Student: The target is dUTP diphosphatase: MTQQAIRGFEVITKYQNEAINLPKRATHHAAGYDIEAAETVVLPSYWRLLITYFLKDMKQWIFQHPMESKSKEAIKVETLMKPTLIPTGLKAYMQEDEYLQIINRSSNPLKRFLSIPNSVGIIDQDYYNNEANEGHIYVQMINFGLNDQTIQKGERIAQGIFTKFLKTDQDTGGEKQRTGGFGSSNSELSGG

The starting nanobody, numbered sequentially along its chain, is: QVQLVESGGGLVQAGGSLRLSCAASGSITNNGEKGWYRQAPGKERELVAAISSGGVADYADSVKGRFTISRDNAKNTVYLQMNSLKPEDTAVYYCNFDDVYFDSGRQIADRYWGKGTPVTVSS

Computed backbone of the complex, before any changes:
């Protein structure tokens, strides 16, 4: 059988000795490949963090002048409530007209109150083997439950679906080549 | 832009210890990998230690058991505790931070480097 590699998953160099499972489809007709966590990760509760911060703010308001510290505490709350990134130990290669769509497992929002921000994640074709992190795929997650939750190494956290995309007739925005992990799409194009 | 500042380097006798620190200015996610590299004169830059967002550390064989990497996300800082130093550890030590963020759901990775801090281990 000719081994023409057109799409698939690989373990990144950092995790080569960590017994990372390559994603599998759960059933014969499943569209998604089950993606596992590469490390055990604690997902802090969104509500616990917010309530804890709010109680500190009220104590400070009652016992100290509240206006002097509000801006600093607002910034800290936003930082503390950011999504948690779960490493997968994986990278993915695909054809130039494809992307990898990262979506939640059906049981996560229903039973565990876990949500992927922006509903879906997108892994562009040129993310693979990027100079910053070798194309290491992360899954971002917010825990809307009342208690902190722990994702265990090897636990299925999301699914990935390889998807084709189409371009417009006058597609002038895609001429720039990604040169690193940093938003090279923000770089000014030179002449031409 | 994120800037990384190393500190804690200097001159130390063989068998001694140093603790390197690297702090980031600017906005980072703290969800990427952080690490230390070193470059001796006339040699290529090599990985010394790296620590994942989940706290999993990886070390070069030459420093295992002697060096310990740790991170403090609240301070945007990574540390390298270097014990039992040898003259072979003499180099300029560079920290790096990987940053992984999302733009309209698209995953983007970036990598930042410090300017380096020299470490000299005398025999």
């Amino acid at each position: 059988m000719t081994q023409q590699a057109i799409r698939g998953f690989e373990v990144i160099t950092k995790y080569q000795n960590e017994a990372i499972n390559l994603p599998k489809r759960a059933t014969h007709h499943a569209a998604g490949y089950d993606i596992e966590a590469a490390e055990t990760v604690v997902l802090p509760s969104y509500w616990r963090l917010l309530i804890t911060y709010f109680l500190k703010d009220m104590k400070q308001w009652i016992f100290q002048h509240p206006m002097e510290s509000k801006s600093k505490e607002a910034i800290k709350v936003e930082t503390l409530m950011k999504p948690t990134l779960i490493p997968t130990g994986l990278k993915a290669y695909m054809q130039e007209d494809e992307y990898l769509q990262i979506i939640n497992r059906s049981s996560n929002p229903l039973k565990r109150f876990l949500s992927i921000p922006n509903s879906v994640g997108i892994i562009d074709q040129d993310y693979y083997n990027n100079e910053a992190n070798e194309g290491h795929i992360y899954v971002q997650m917010i825990n809307f439950g009342l208690n902190d939750q722990t994702i265990q190494k090897g636990e299925r956290i999301a699914q990935g679906i390889f998807t084709k995309f189409l371009k417009t007739d006058q597609d002038t925005g895609g001429e720039k080549q990604r040169t690193g992990g940093f938003g090279s799409s923000n770089s000014e194009l030179s002449g031409g | 832009q994120v800037q990384l500042v190393e500190s804690g380097g200097g001159l130390v006798q063989a068998g001694g210890s140093l603790r390197l620190s690297c702090a980031a200015s600017g906005s980072i996610t703290n969800n990427g990998e952080k690490g230390w590299y070193r470059q001796a004169p006339g040699k290529e830059r090599e990985l010394v230690a790296a620590i994942s967002s989940g706290g999993v550390a990886d070390y070069a064989d030459s420093v295992k058991g002697r060096f310990t990497i740790s991170r403090d996300n609240a301070k945007n800082t990574v540390y390298l505790q270097m014990n039992s130093l040898k003259p072979e550890d003499t180099a300029v030590y560079y920290c790096n931070f990987d940053d992984v963020y999302f733009d309209s759901g698209r995953q983007i990775a970036d990598r930042y480097w410090g300017k380096g801090t020299p470490v000299t281990v005398s025999s």

Tutor: Every structure and binding change here is a computational prediction, not an experimental observation.

Student: What verdict would you give D110L, in CDR3?

Tutor: Neutral; predicted binding is flat. Asp110 only grazes the target's Ala132 and Phe182. Leucine packs against target Leu189 and the binder shifts, but the new hydrophobic contact brings no net gain. The starting design remains the baseline.

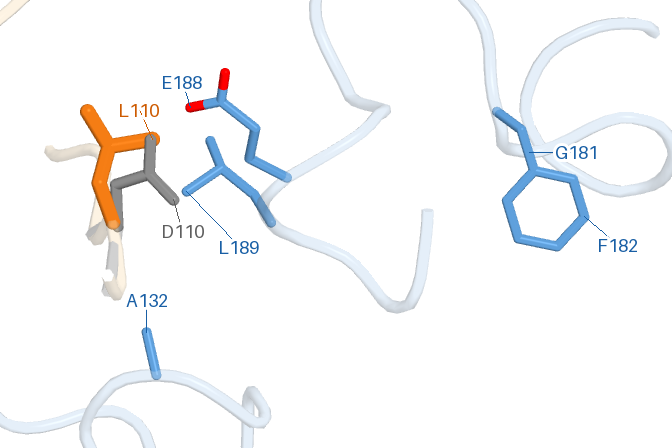
D110L near target Ala132, Phe182 and Leu189, with the old side chain gray, the new one orange and target residues blue. Here and below, any dashes link polar atoms that lie close in one sampled model; some don't hold up in repeat predictions, and the text doesn't count them.

Student: Briefly, what does G105D, also in CDR3, do to binding?

Tutor: Essentially nothing, by prediction. Gly105 makes a backbone-to-backbone hydrogen bond with target Ile122. Aspartate keeps it and packs against Ile122 and Asn118, while the binder's Ser104 loses its backbone bond to Asn118. We keep glycine.

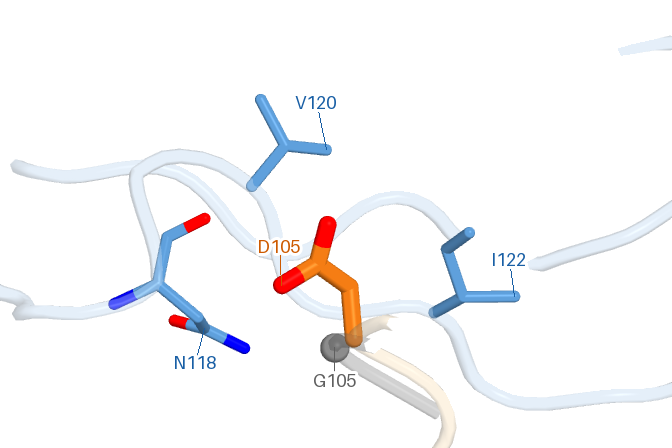
G105D with target Asn118, Val120 and Ile122.

Student: Could V56N, in CDR2, give a tighter hold?

Tutor: Yes, the modelled hold is tighter. Valine simply rests against target Glu39. Asparagine keeps that packing and adds a hydrogen bond, so a polar donor probably suits the carboxylate better. This variant becomes the baseline.

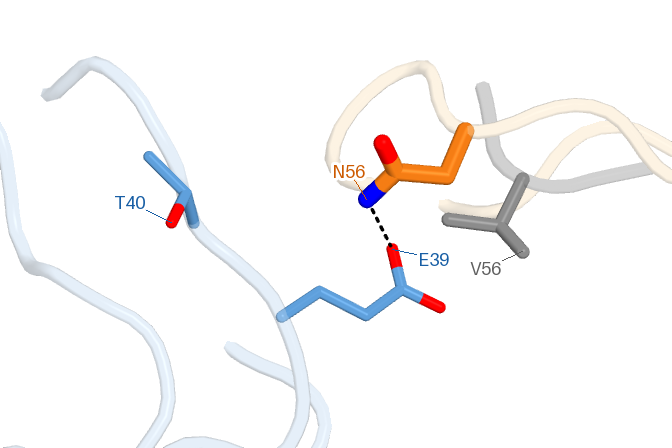
V56N with target Glu39 and Thr40.

Student: How would you characterise A109D, in CDR3?

Tutor: Very unfavourable: predicted binding suffers badly. Ala109 nestles against target Tyr127 and Asn133. With aspartate, no reliable bound arrangement emerges, so I can only infer that a larger, charged group fits poorly there.

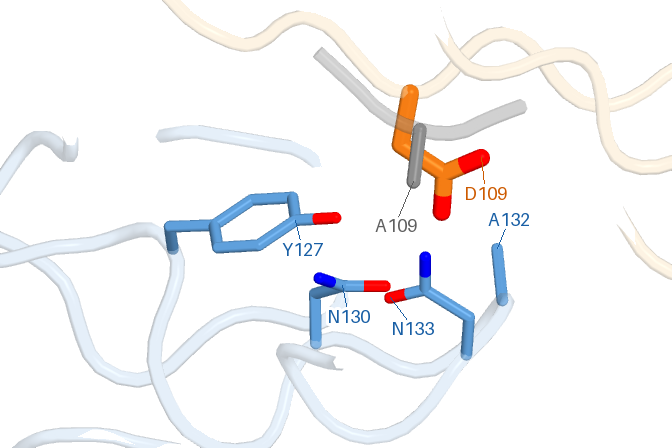
A109D with target Tyr127, Asn130, Ala132 and Asn133.

Student: Does G105Y compromise binding relative to the baseline?

Tutor: Yes, it is predicted to. Tyrosine retains glycine's backbone bond to target Ile122 and adds packing on that residue, so these contacts don't explain the loss. Since aspartate is tolerated, the ring's bulk may be the trouble.

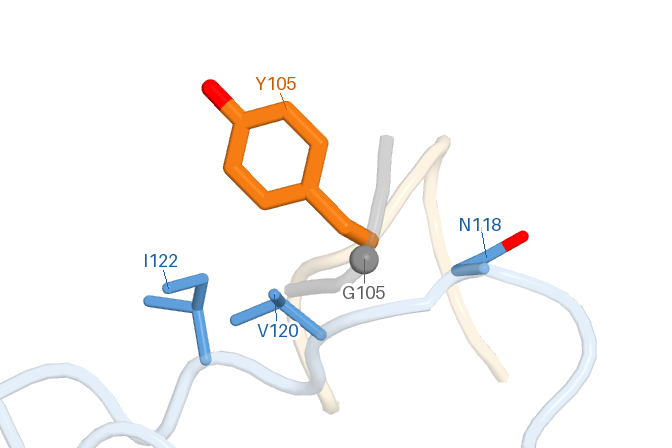
G105Y with target Asn118, Val120 and Ile122.

Student: Is the R111W variant, in CDR3, worse than the baseline?

Tutor: Yes, it is computed to bind worse. Arg111 lies against target Ala132 and hydrogen-bonds to its backbone. The tryptophan variant cannot be placed with confidence; a rigid ring presumably can't reproduce the reach of arginine's flexible, polar side chain.

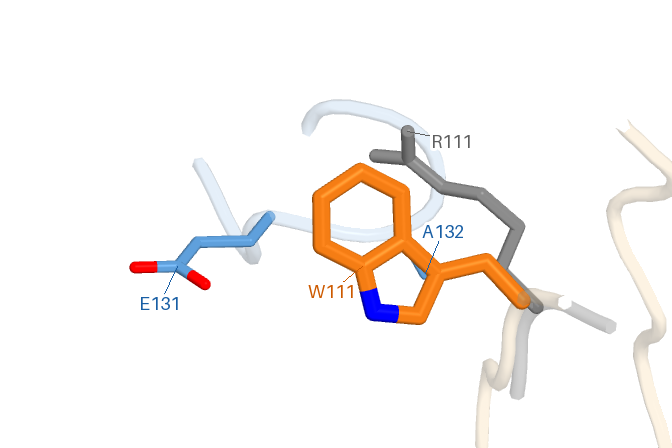
R111W with target Glu131 and Ala132.

Student: What is your verdict on A109L?

Tutor: Unfavourable; predicted binding goes down. Leucine still meets target Asn133, but trades Tyr127 for Ala132, and the binder moves. Some contacts form elsewhere, while the binder's Arg106 leaves target Asp124. Even without a charge, extra size seems costly here.

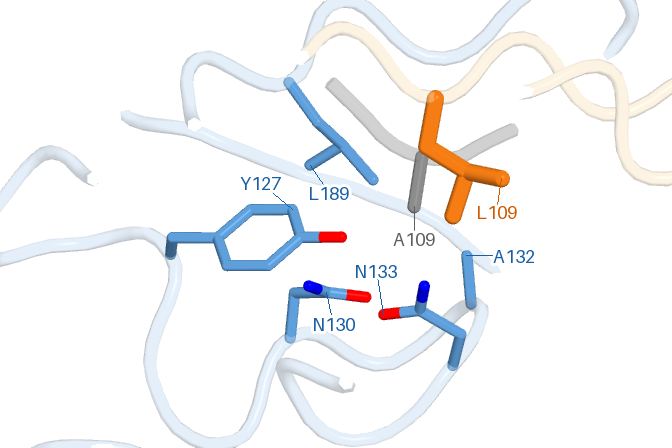
A109L with target Tyr127, Ala132 and Asn133.

Student: And A109I, in brief?

Tutor: It impairs modelled binding. Isoleucine likewise gives up target Tyr127, packs on Ala132 and Asn133, and displaces the binder. Taken with aspartate and leucine, this suggests a space sized for a methyl group. Ala109 stays.

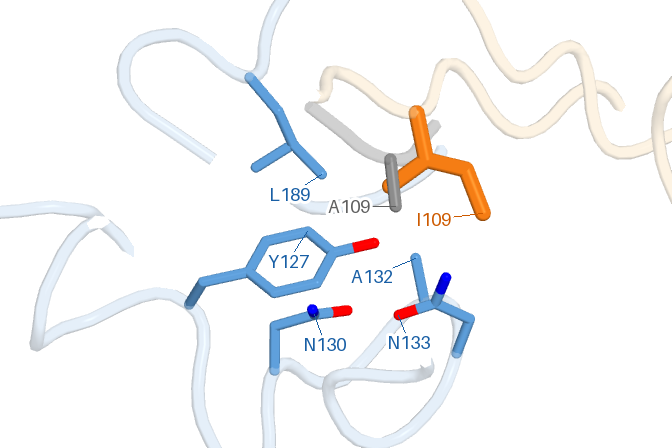
A109I with target Tyr127, Ala132 and Asn133.

Student: Could Q107F, in CDR3, tighten the hold?

Tutor: No, the predicted hold is far looser. Gln107 pairs its backbone with target Ile122, packs among Ile123, Tyr127 and Tyr138, and hydrogen-bonds to Tyr127 and the backbone of Tyr138. Phenylalanine yields no dependable model of the complex. Aromatic neighbours might seem to invite a ring, but it cannot make the amide's hydrogen bonds, which likely anchor the loop.

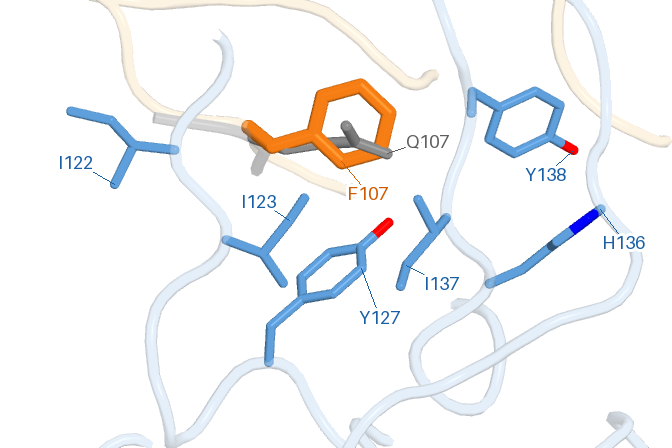
Q107F with target Ile122, Ile123, Tyr127 and Tyr138.

Student: How would you describe the effect of S53I, in CDR2?

Tutor: Neutral: computed binding is about the same. Serine hydrogen-bonds to the backbone of target Leu85, whereas isoleucine packs against Leu85 and Tyr138. That looks like an even trade of polar for hydrophobic contact, and serine stays.

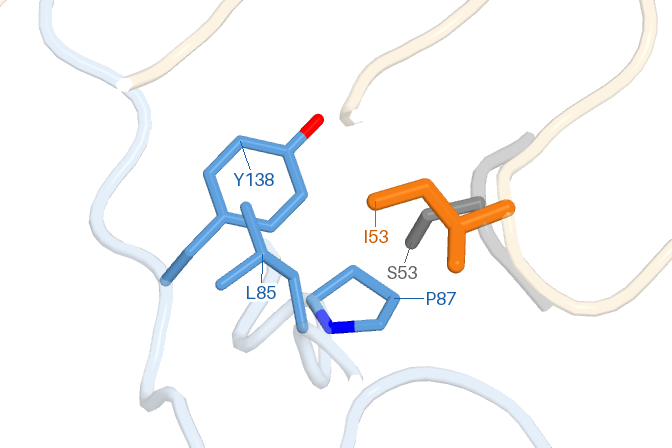
S53I with target Leu85, Pro87 and Tyr138.

Student: Does D98Y, in CDR3, compromise binding?

Tutor: No, it is predicted to match the baseline. Asp98 only brushes target Lys14, Ala132 and Asn133. Tyrosine packs on Ala132, Asn133 and Tyr138 and hydrogen-bonds to Tyr138, but the binder shifts, perhaps offsetting those gains. We don't keep it.

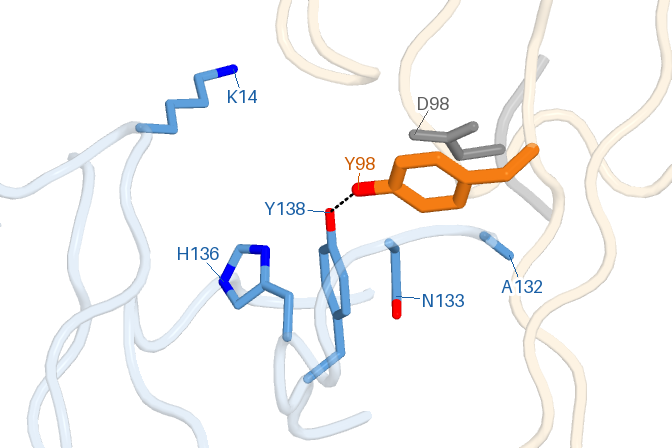
D98Y with target Ala132, Asn133 and Tyr138.

Student: Is the S104G variant, in CDR3, any worse at binding?

Tutor: No, it is predicted to be better, and becomes the baseline. Both residues make only glancing contact with target Asn118 and Ile122, and glycine also skims Val120, so contacts don't account for the gain. Glycine may let the loop adopt its bound shape more easily.

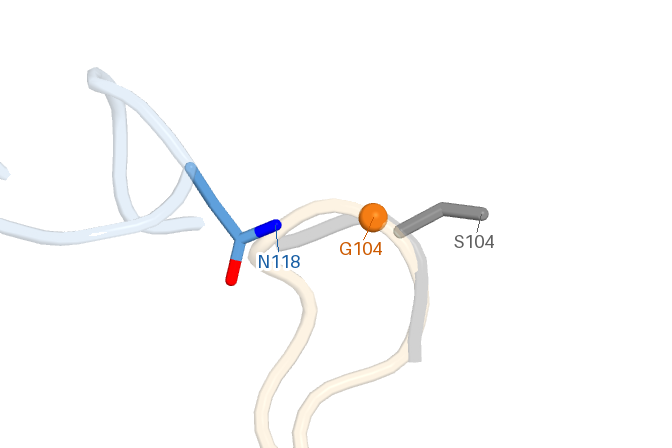
S104G with target Asn118.

Student: What verdict does R111G get?

Tutor: Strongly unfavourable; predicted binding falls a long way. Glycine loses arginine's hydrogen bond to target Ala132 and hardly reaches that residue. The binder shifts, its Ile28 losing a bond to target Lys82 and its Ser53 leaving Leu85. Arg111 apparently helps seat the whole nanobody.

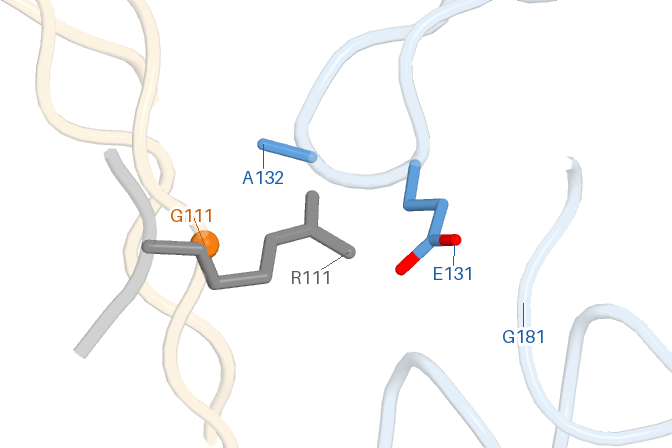
R111G with target Glu131, Ala132 and Gly181.

Student: Briefly, N56D and binding?

Tutor: The prediction is that it impairs it. Asparagine donates a hydrogen bond to target Glu39, while aspartate finds no lasting contact, probably because the two negative charges repel. The binder moves, and its Glu33 loses a salt bridge with target Lys14. Asn56 stays.

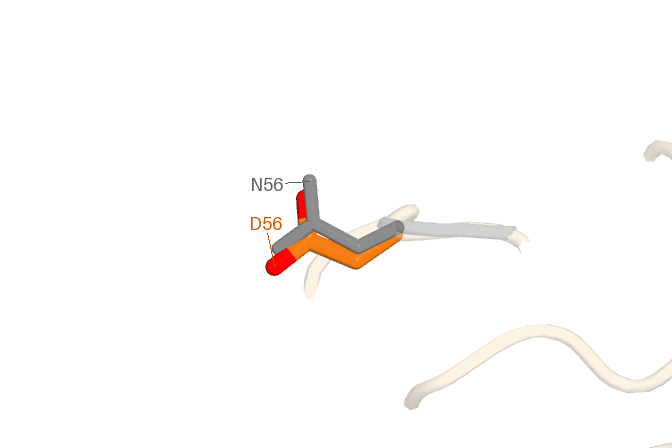
N56D, with the old binder overlaid on the new pose and no target residue near enough to draw.

Student: Could D98E give a tighter hold?

Tutor: Yes, a tighter one is predicted, and we keep it. Asp98 scarcely reaches target Ala132. Glutamate has the same charge and one more methylene, and it packs against and hydrogen-bonds to both Asn133 and Tyr138. It seems to supply the reach without the repositioning that tyrosine brings.

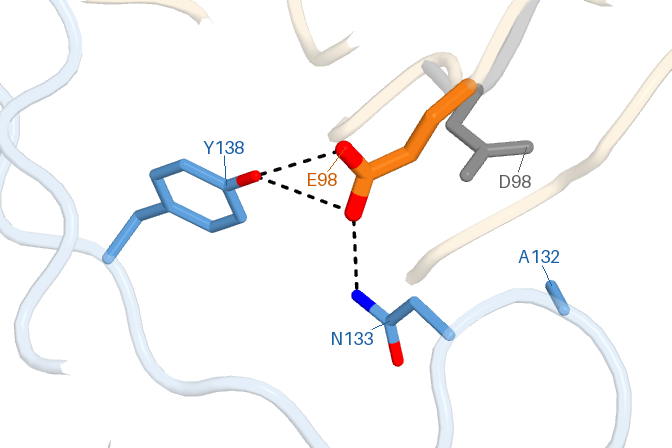
D98E with target Ala132, Asn133 and Tyr138.

Student: Which design is best overall?

Tutor: The one combining V56N, S104G and D98E. It is predicted to bind far better than the start, with a confidently modelled interface: QVQLVESGGGLVQAGGSLRLSCAASGSITNNGEKGWYRQAPGKERELVAAISSGGNADYADSVKGRFTISRDNAKNTVYLQMNSLKPEDTAVYYCNFEDVYFDGGRQIADRYWGKGTPVTVSS

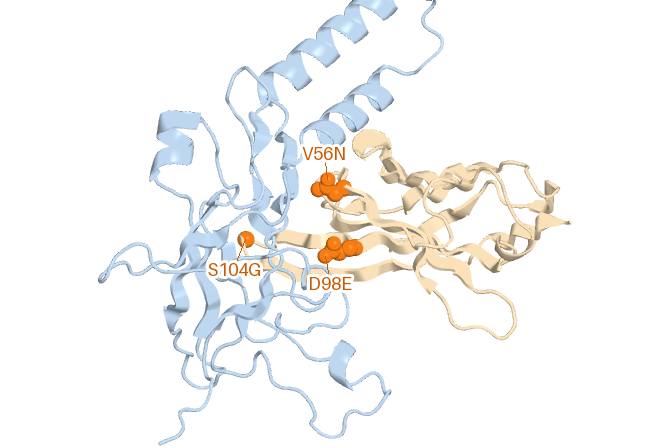
The final complex, with the target pale blue, the binder pale orange and side chains that differ from the start as orange spheres.

Student: So what does this target want from a binder?

Tutor: The predictions favour a CDR3 whose backbone pairs with target Ile122 through Gly105 and Gln107, with the glutamine's amide bonding to Tyr127 and Tyr138. Around that core, they favour glycine at binder position 104, a small alanine at 109, arginine at 111 to reach the target's Ala132 backbone, and glutamate at 98 to bridge Asn133 and Tyr138. In CDR2, they prefer a neutral donor, Asn56, facing target Glu39, while position 53 accepts serine or isoleucine.

The final model also has the binder's Val100 and Phe102 covering target Leu85, and salt bridges from binder Glu33 to Lys14 and from binder Arg106 to Asp124, though no mutation tests those positions.

The predictions argue against aromatic rings at binder positions 105, 107 and 111, stripping the side chain from 111, enlarging 109, and placing an acid opposite target Glu39. Across these variants, added bulk never improves predicted binding merely by packing more; the gains come from well-placed hydrogen bonds and, possibly, a freer loop.